Side-chain choices in a minibinder for an Escherichia DUF3969 family protein

The target, a DUF3969 family protein from Escherichia: MENIMQLVCTIDNKYMDKFMAILLSGVLHSLKEGTITIDESELLVFRPFISRLLHKNDCDKELIEIIDLGCDLENIESLVPEYLDDAIKNLIIKTSDFTYAIKDSYPLSNKMEHAVSFMFRD

The starting minibinder, 65 residues long: SRLEREDAGLQAELRQLRPIFIGYLQAAANGEQPEEAAQRAAAVFRRMKTLHRQSAAIRRRMAAQ

Backbone model:
């Protein structure tokens, strides 16, 4: 019926932390600029299910903490909205610090590893 | 109704807790015992989240009637 192109991300476990950190940075900056909503960020990455999967696969505890704090942004908006901007700014800093700490831990090899691909369905 | 009074009680407690949370958060930023104040702020916020969830559940029950 329709030819739907889907973006597919296939990430080896050893690159997971760095890829997730880059994704989180993009989502958090978009929240800061007001170009996505908290609801949209939850659809993308700030889901307790994502946190549980990362924990089950022994991903970095700091990464998991960032996601758990992001899952709390809706509560901050509902209960103490005057601190929402600060909460987002603090998560940006935390994510940037995490990304910097691991910047050399996962260097790309000369082996071609394409994390992002496109798939066409029906 | 009983559900409306129950929710009103939850909201009243939330209004009371909010300035206490803000006070501990400010004390954590500026006080002599910032780690203790931060722990107290976190405890208050956890209570606020619990009340918020209970209020949401009550509001869903009222909407279903």
């Amino acid at each position: 019926m329709e030819n739907i192109m889907q973006l597919v991300c296939t990430i080896d476990n050893k690159y997971m932390d760095k890829f997730m950190a880059i994704l989180l940075s993009g989502v958090l900056h978009s929240l800061k600029e007001g170009t996505i909503t908290i609801d949209e960020s939850e659809l993308l990455v700030f889901r307790p299910f994502i946190s549980r999967l990362l924990h089950k696969n022994d991903c970095d505890k700091e990464l998991i903490e960032i996601i758990d704090l992001g899952c709390d942004l809706e509560n901050i908006e509902s209960l103490v909205p005057e601190y929402l901007d600060d909460a987002i700014k603090n998560l940006i800093i935390k994510t940037s610090d995490f990304t910097y700490a691991i910047k050399d831990s996962y260097p790309l090899s000369n082996k071609m590893e394409h994390a992002v691909s496109f798939m066409f369905r029906d | 109704s009983r559900l409306e009074r129950e929710d009103a009680g939850l909201q009243a407690e939330l209004r009371q807790l909010r300035p206490i949370f803000i006070g501990y958060l400010q004390a954590a930023a500026n006080g002599e015992q910032p780690e203790e104040a931060a722990q107290r702020a976190a405890a208050v916020f956890r209570r606020m989240k619990t009340l918020h969830r209970q209020s949401a559940a009550i509001r869903r029950r009222m909407a279903a009637q």

The site is a largely helical stretch of the target where Ile76, Leu79, Tyr83 and the loop residue Val80 offer nonpolar surface among acidic and polar neighbors. The binder faces it with two helices. Below, residues numbered above 65 are the target's, and all others are the binder's.

All structures and binding outcomes here are computational estimates, not measurements. Each step alters the best design so far, called the reference.

Problem 1. How does the starting design respond to Phe21Leu in helix 1 with His52Lys in helix 2?

Solution. Its rank is essentially unchanged, and the start remains the reference. Leu21 keeps the contact with Val80, while Lys52 keeps Leu79 but loses Ser78. New packing by residues 22, 25 and 26 may offset the lost Leu14–Leu79 contact and Lys49–Asp72 salt bridge.

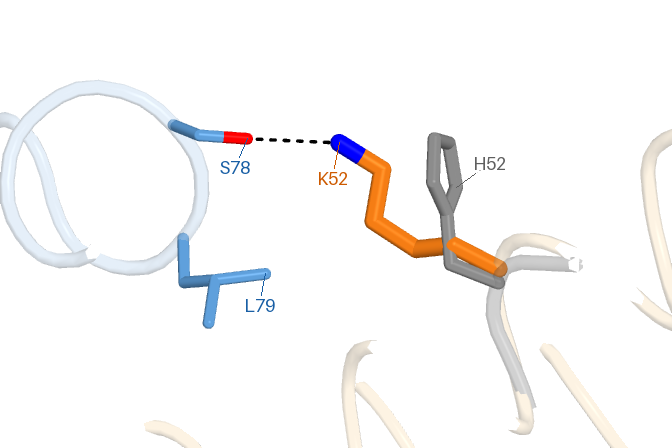
His52Lys near Ser78 and Leu79, with the old binder laid onto the new pose, the old side chain gray, the new orange and target residues blue. Only one of the repeated predictions is pictured each time, with dashes for its possible hydrogen bonds; the description keeps to bonds found in a majority of the models.

Problem 2. What follows from Leu14Met in helix 1 together with His52Tyr?

Solution. The calculation disfavors the pair, so it is dropped. In the reference, Leu14 and His52 both lie against Leu79, and His52 also meets Ser78. The variant cannot be placed reliably, leaving the cause unclear.

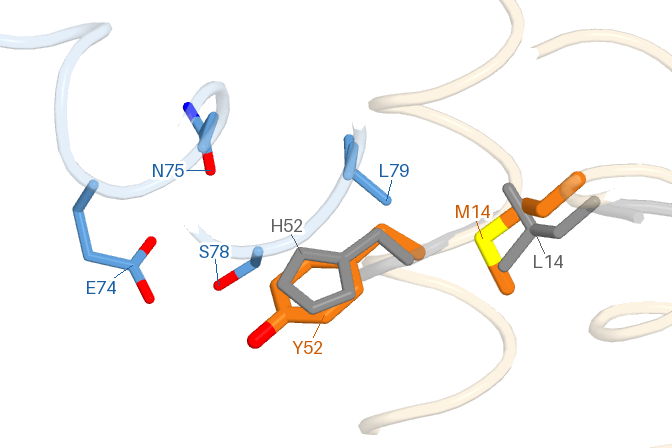
His52Tyr and Leu14Met, with Glu74, Asn75, Ser78 and Leu79.

Problem 3. How do Ile22Tyr in helix 1 and His52Trp fare together?

Solution. They rank lower and are not kept. Trp52 retains histidine's partners, while Tyr22 leaves Tyr83 for Val80 and Glu82, hydrogen bonding to the latter. These contacts do not readily explain the decline.

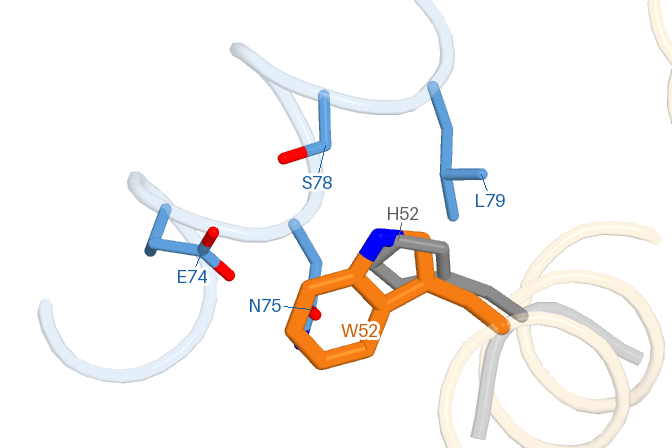
His52Trp, with Glu74, Asn75, Ser78 and Leu79.

Problem 4. What does Ile22Met do alone?

Solution. It is predicted to improve binding and enters the reference. Isoleucine touched only Tyr83, whereas methionine also reaches Val80 and Glu82, and Phe21 now meets Tyr83. The longer, unbranched side chain probably follows this surface more closely.

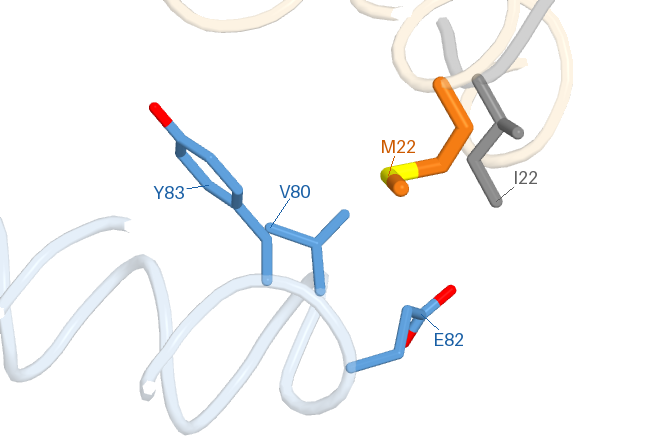
Ile22Met, with Val80, Glu82 and Tyr83.

Problem 5. What happens with Met22Arg and, in helix 2, Phe45Gln?

Solution. Predicted affinity decreases sharply, and both are discarded. Met22 covered Val80, Glu82 and Tyr83, and Phe45 lay across Asp72, Asn75, Ile76 and Leu79. Polar replacements plausibly suit this partly nonpolar surface poorly, but no dependable arrangement emerges, and their effects cannot be separated.

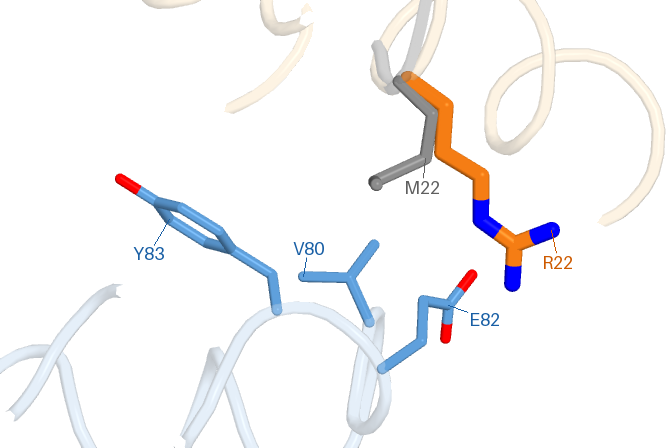
Met22Arg near Val80, Glu82 and Tyr83, with the variant laid onto the earlier pose.

Problem 6. How does Arg18Tyr, in helix 1, compare with the reference?

Solution. It ranks far lower, so arginine stays. Arg18 hydrogen bonded to the backbone of Leu79 and rested against Val80. A rigid, neutral ring may be unable to reproduce that reach near acidic Glu82, although the variant's placement is too uncertain to tell.

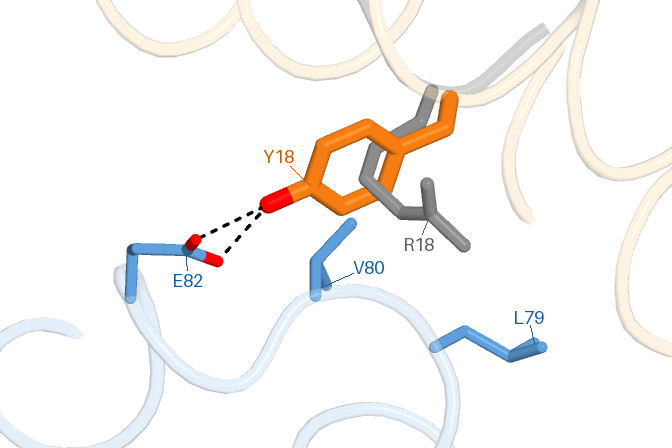
Arg18Tyr, with Leu79, Val80 and Glu82.

Problem 7. What is the effect of Phe45Leu?

Solution. It is strongly disfavored by the calculation and set aside. Where phenylalanine spanned Asp72, Asn75, Ile76 and Leu79, leucine only grazes Asp72 and Val80. Met48 gains contact with Val80 as Arg18 loses it. Hydrophobicity alone seems insufficient here without a ring's breadth.

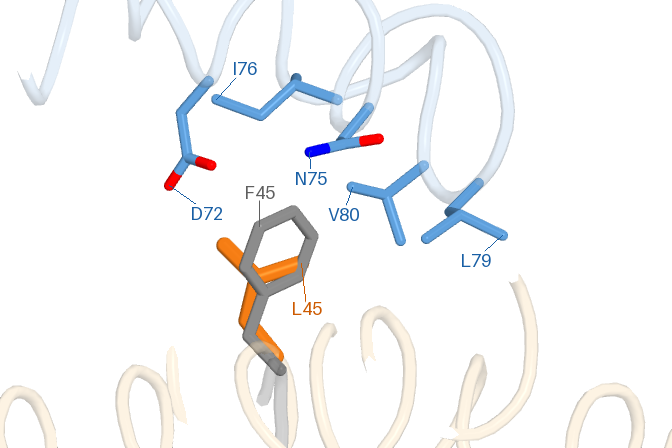
Phe45Leu, with Asp72, Asn75, Ile76, Leu79 and Val80.

Problem 8. Where does Met48Asn, in helix 2, rank?

Solution. It ranks far lower, and methionine is retained. Asn48 still touches Leu79 and adds hydrogen bonds to Asn75 and Ser78. Other gains include an Arg18–Glu82 salt bridge, but the Leu14–Leu79, Arg18–Val80 and Phe21–Tyr83 contacts disappear. Polar groups must shed water to pair, so the new bonds may not repay the lost packing.

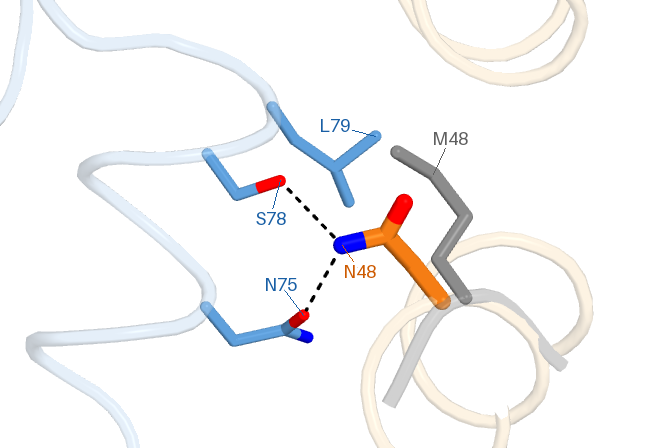
Met48Asn near Asn75, Ser78 and Leu79, with the old binder laid onto the new pose.

Problem 9. What comes of Phe21Met?

Solution. It is predicted to impair binding greatly, leaving the reference as it is. Met21 keeps Val80 but loses Tyr83, and Leu14 parts from Leu79. A flexible chain may support this region less well than a ring. Aromaticity is not clearly required, since leucine was tolerated alongside His52Lys in step 1.

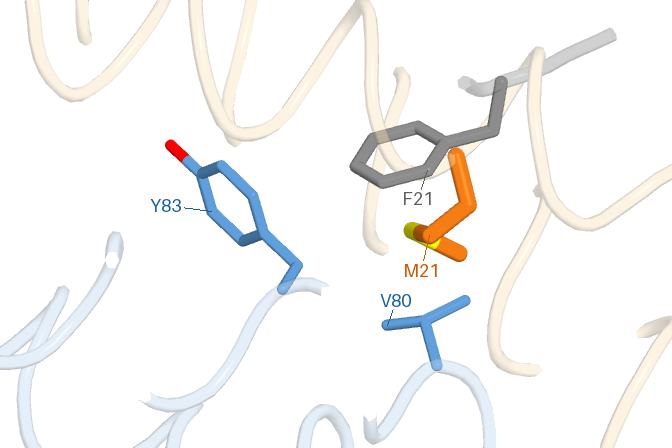
Phe21Met, with Val80 and Tyr83.

Problem 10. How does Ile58Val, in helix 2, fare?

Solution. Predicted affinity holds about steady, and Ile58 stays. Neither side chain contacts the target consistently, which probably explains why removing a carbon matters little.

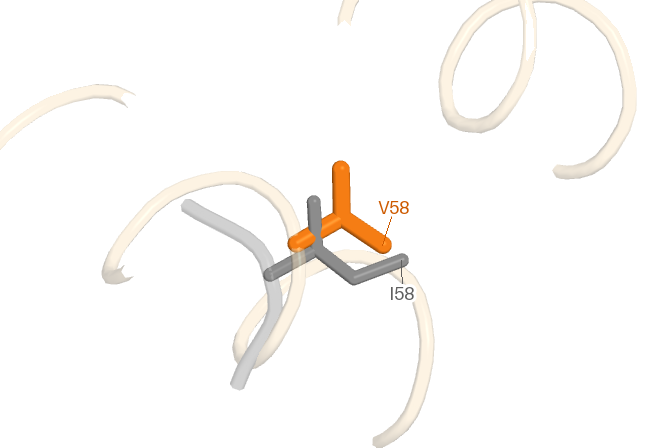
Ile58Val, with no target residue near enough to draw.

Problem 11. What does Lys49His do in helix 2?

Solution. Predicted affinity decreases steeply, so lysine is kept. Lys49 formed a salt bridge with Asp72 and lay against Asn75. His49 instead meets Tyr83 and Asp86, with the binder sitting differently. Shorter and mostly neutral, histidine probably cannot maintain a charge pair that helps orient the binder.

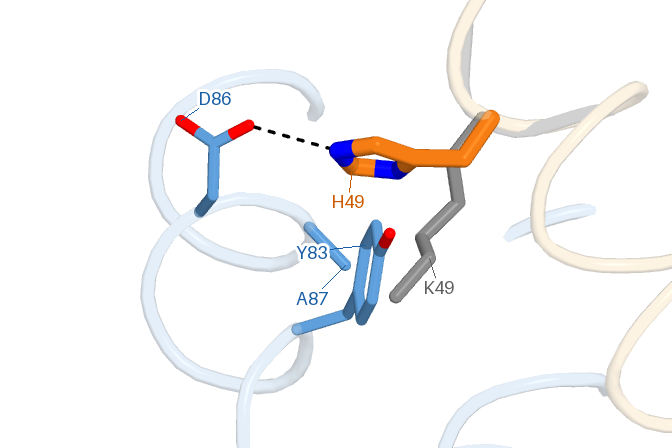
Lys49His near Tyr83, Asp86 and Ala87, with the old binder laid onto the new pose.

Problem 12. What is the effect of Phe45Trp?

Solution. The calculation favors it, and the variant becomes the reference. Tryptophan keeps phenylalanine's partners, extends to Val80 and hydrogen bonds to Asp72, although Phe21 loses Tyr83. Its broad indole ring, carrying an NH donor, appears well matched to nonpolar surface beside a carboxylate.

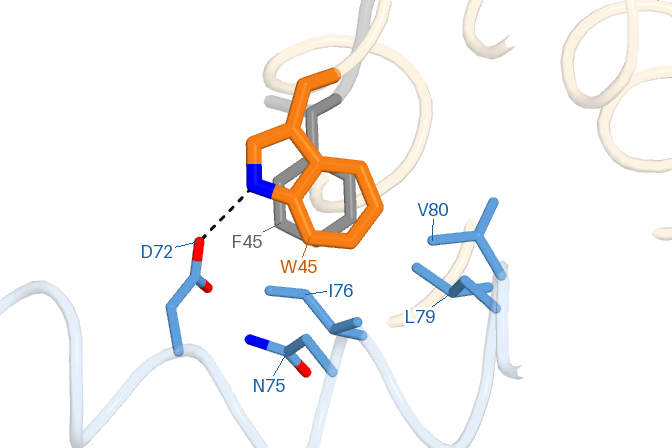
Phe45Trp, with Asp72, Asn75, Ile76, Leu79 and Val80.

Problem 13. What follows from Met22Ile combined with Ala56Lys in helix 2?

Solution. Predicted affinity increases, and both are carried forward. Ala56 had no steady partner, whereas Lys56 lies against Glu74 and forms a salt bridge with it. Ile22 keeps Val80 but gives up Glu82 and Tyr83. Meanwhile Arg18 pairs with Glu82, and His52 touches Asn75 and hydrogen bonds to Glu74. These polar links may explain the gain, but neither substitution is tested alone in this background.

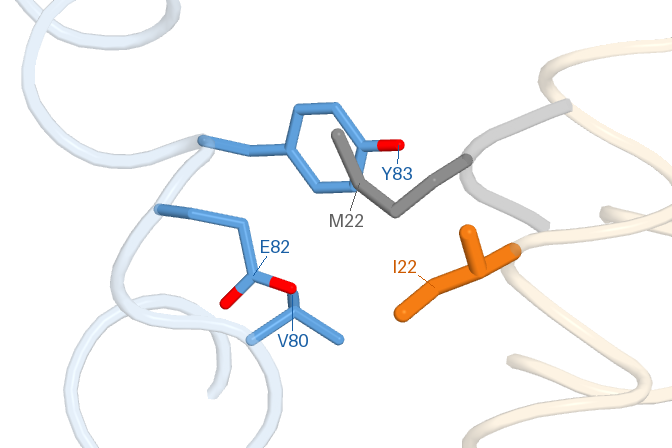
Met22Ile, with Val80, Glu82 and Tyr83.

Problem 14. How do Arg18Lys and, in helix 2, Gln39Arg compare with the reference?

Solution. They rank about level with it and are not adopted. Lys18 preserves the Glu82 salt bridge and trades the Leu79 backbone hydrogen bond for contact with Val80. Position 39 has no consistent partner before or after. A long, positive side chain may be enough at 18.

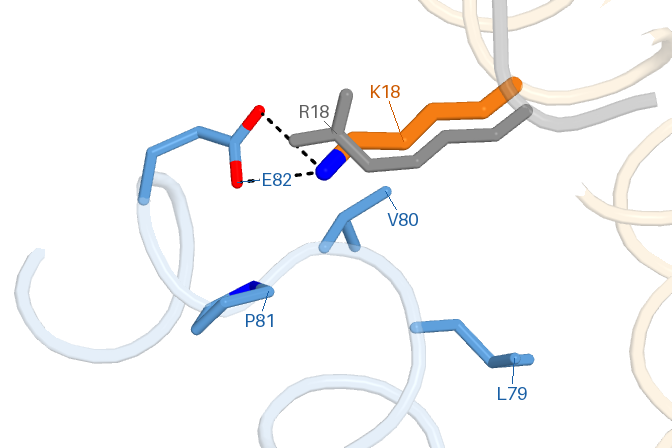
Arg18Lys, with Leu79, Val80, Pro81 and Glu82.

Problem 15. What happens with Arg18Ile and Phe21Val?

Solution. The pair is predicted to impair binding severely and is dropped. Ile18 loses the salt bridge and backbone hydrogen bond, merely brushing Leu79, while Val21 loses steady contact with Val80. Both branched side chains seem too short, though their shares of the loss are unknown.

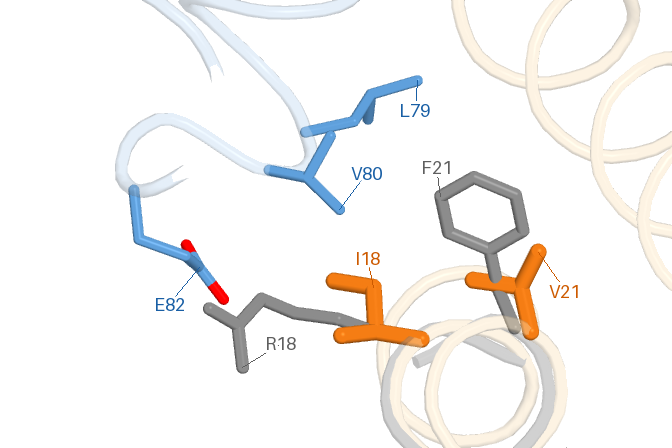
Arg18Ile and Phe21Val, with Leu79, Val80 and Glu82.

Problem 16. Where does Met48Arg rank?

Solution. It ranks far lower, and the reference stands. Arg48 leaves Leu79 for a salt bridge with Asp72 and a hydrogen bond to Asn75, and the binder shifts position. As with asparagine, added polar bonds seem a poor exchange for nonpolar cover over Leu79.

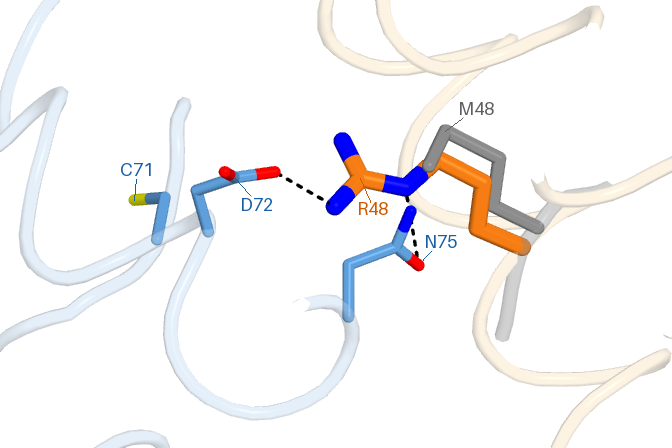
Met48Arg near Cys71, Asp72 and Asn75, with the old binder laid onto the new pose.

The best design overall comes from step 13. It differs from the start by Phe45Trp and Ala56Lys, ranks far higher and has a confidently predicted interface.

Its sequence: SRLEREDAGLQAELRQLRPIFIGYLQAAANGEQPEEAAQRAAAVWRRMKTLHRQSKAIRRRMAAQ

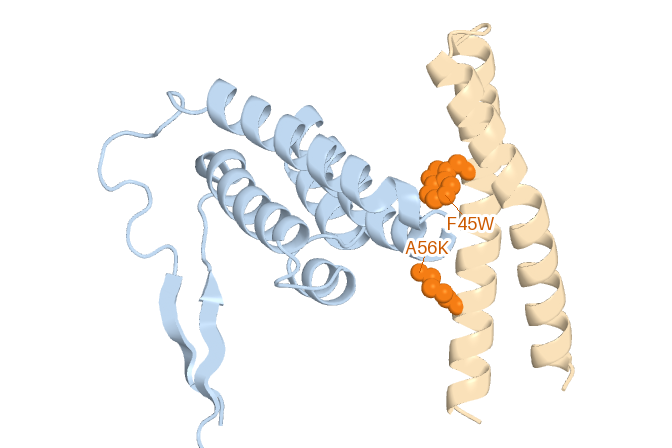
The final complex, with the target pale blue, the binder pale orange and side chains that differ from the start as orange spheres.

The predictions favor a nonpolar center over the target's Ile76, Leu79, Val80 and Tyr83. Binder position 45 does best with a large aromatic side chain, especially tryptophan, supported by methionine at 48 and phenylalanine at 21. Leu14, Leu25 and isoleucine or methionine at 22 complete this surface.

Around it, they favor long, positive side chains facing the target's acids: arginine or lysine at 18 for Glu82, lysine at 49 for Asp72, and probably lysine at 56 for Glu74, which His52 also engages. They argue against shrinking 45, placing methionine at 21, making 48 polar or removing the charge at 18 or 49. Extra hydrogen bonds and salt bridges appear most useful when the central packing and the binder's orientation are preserved.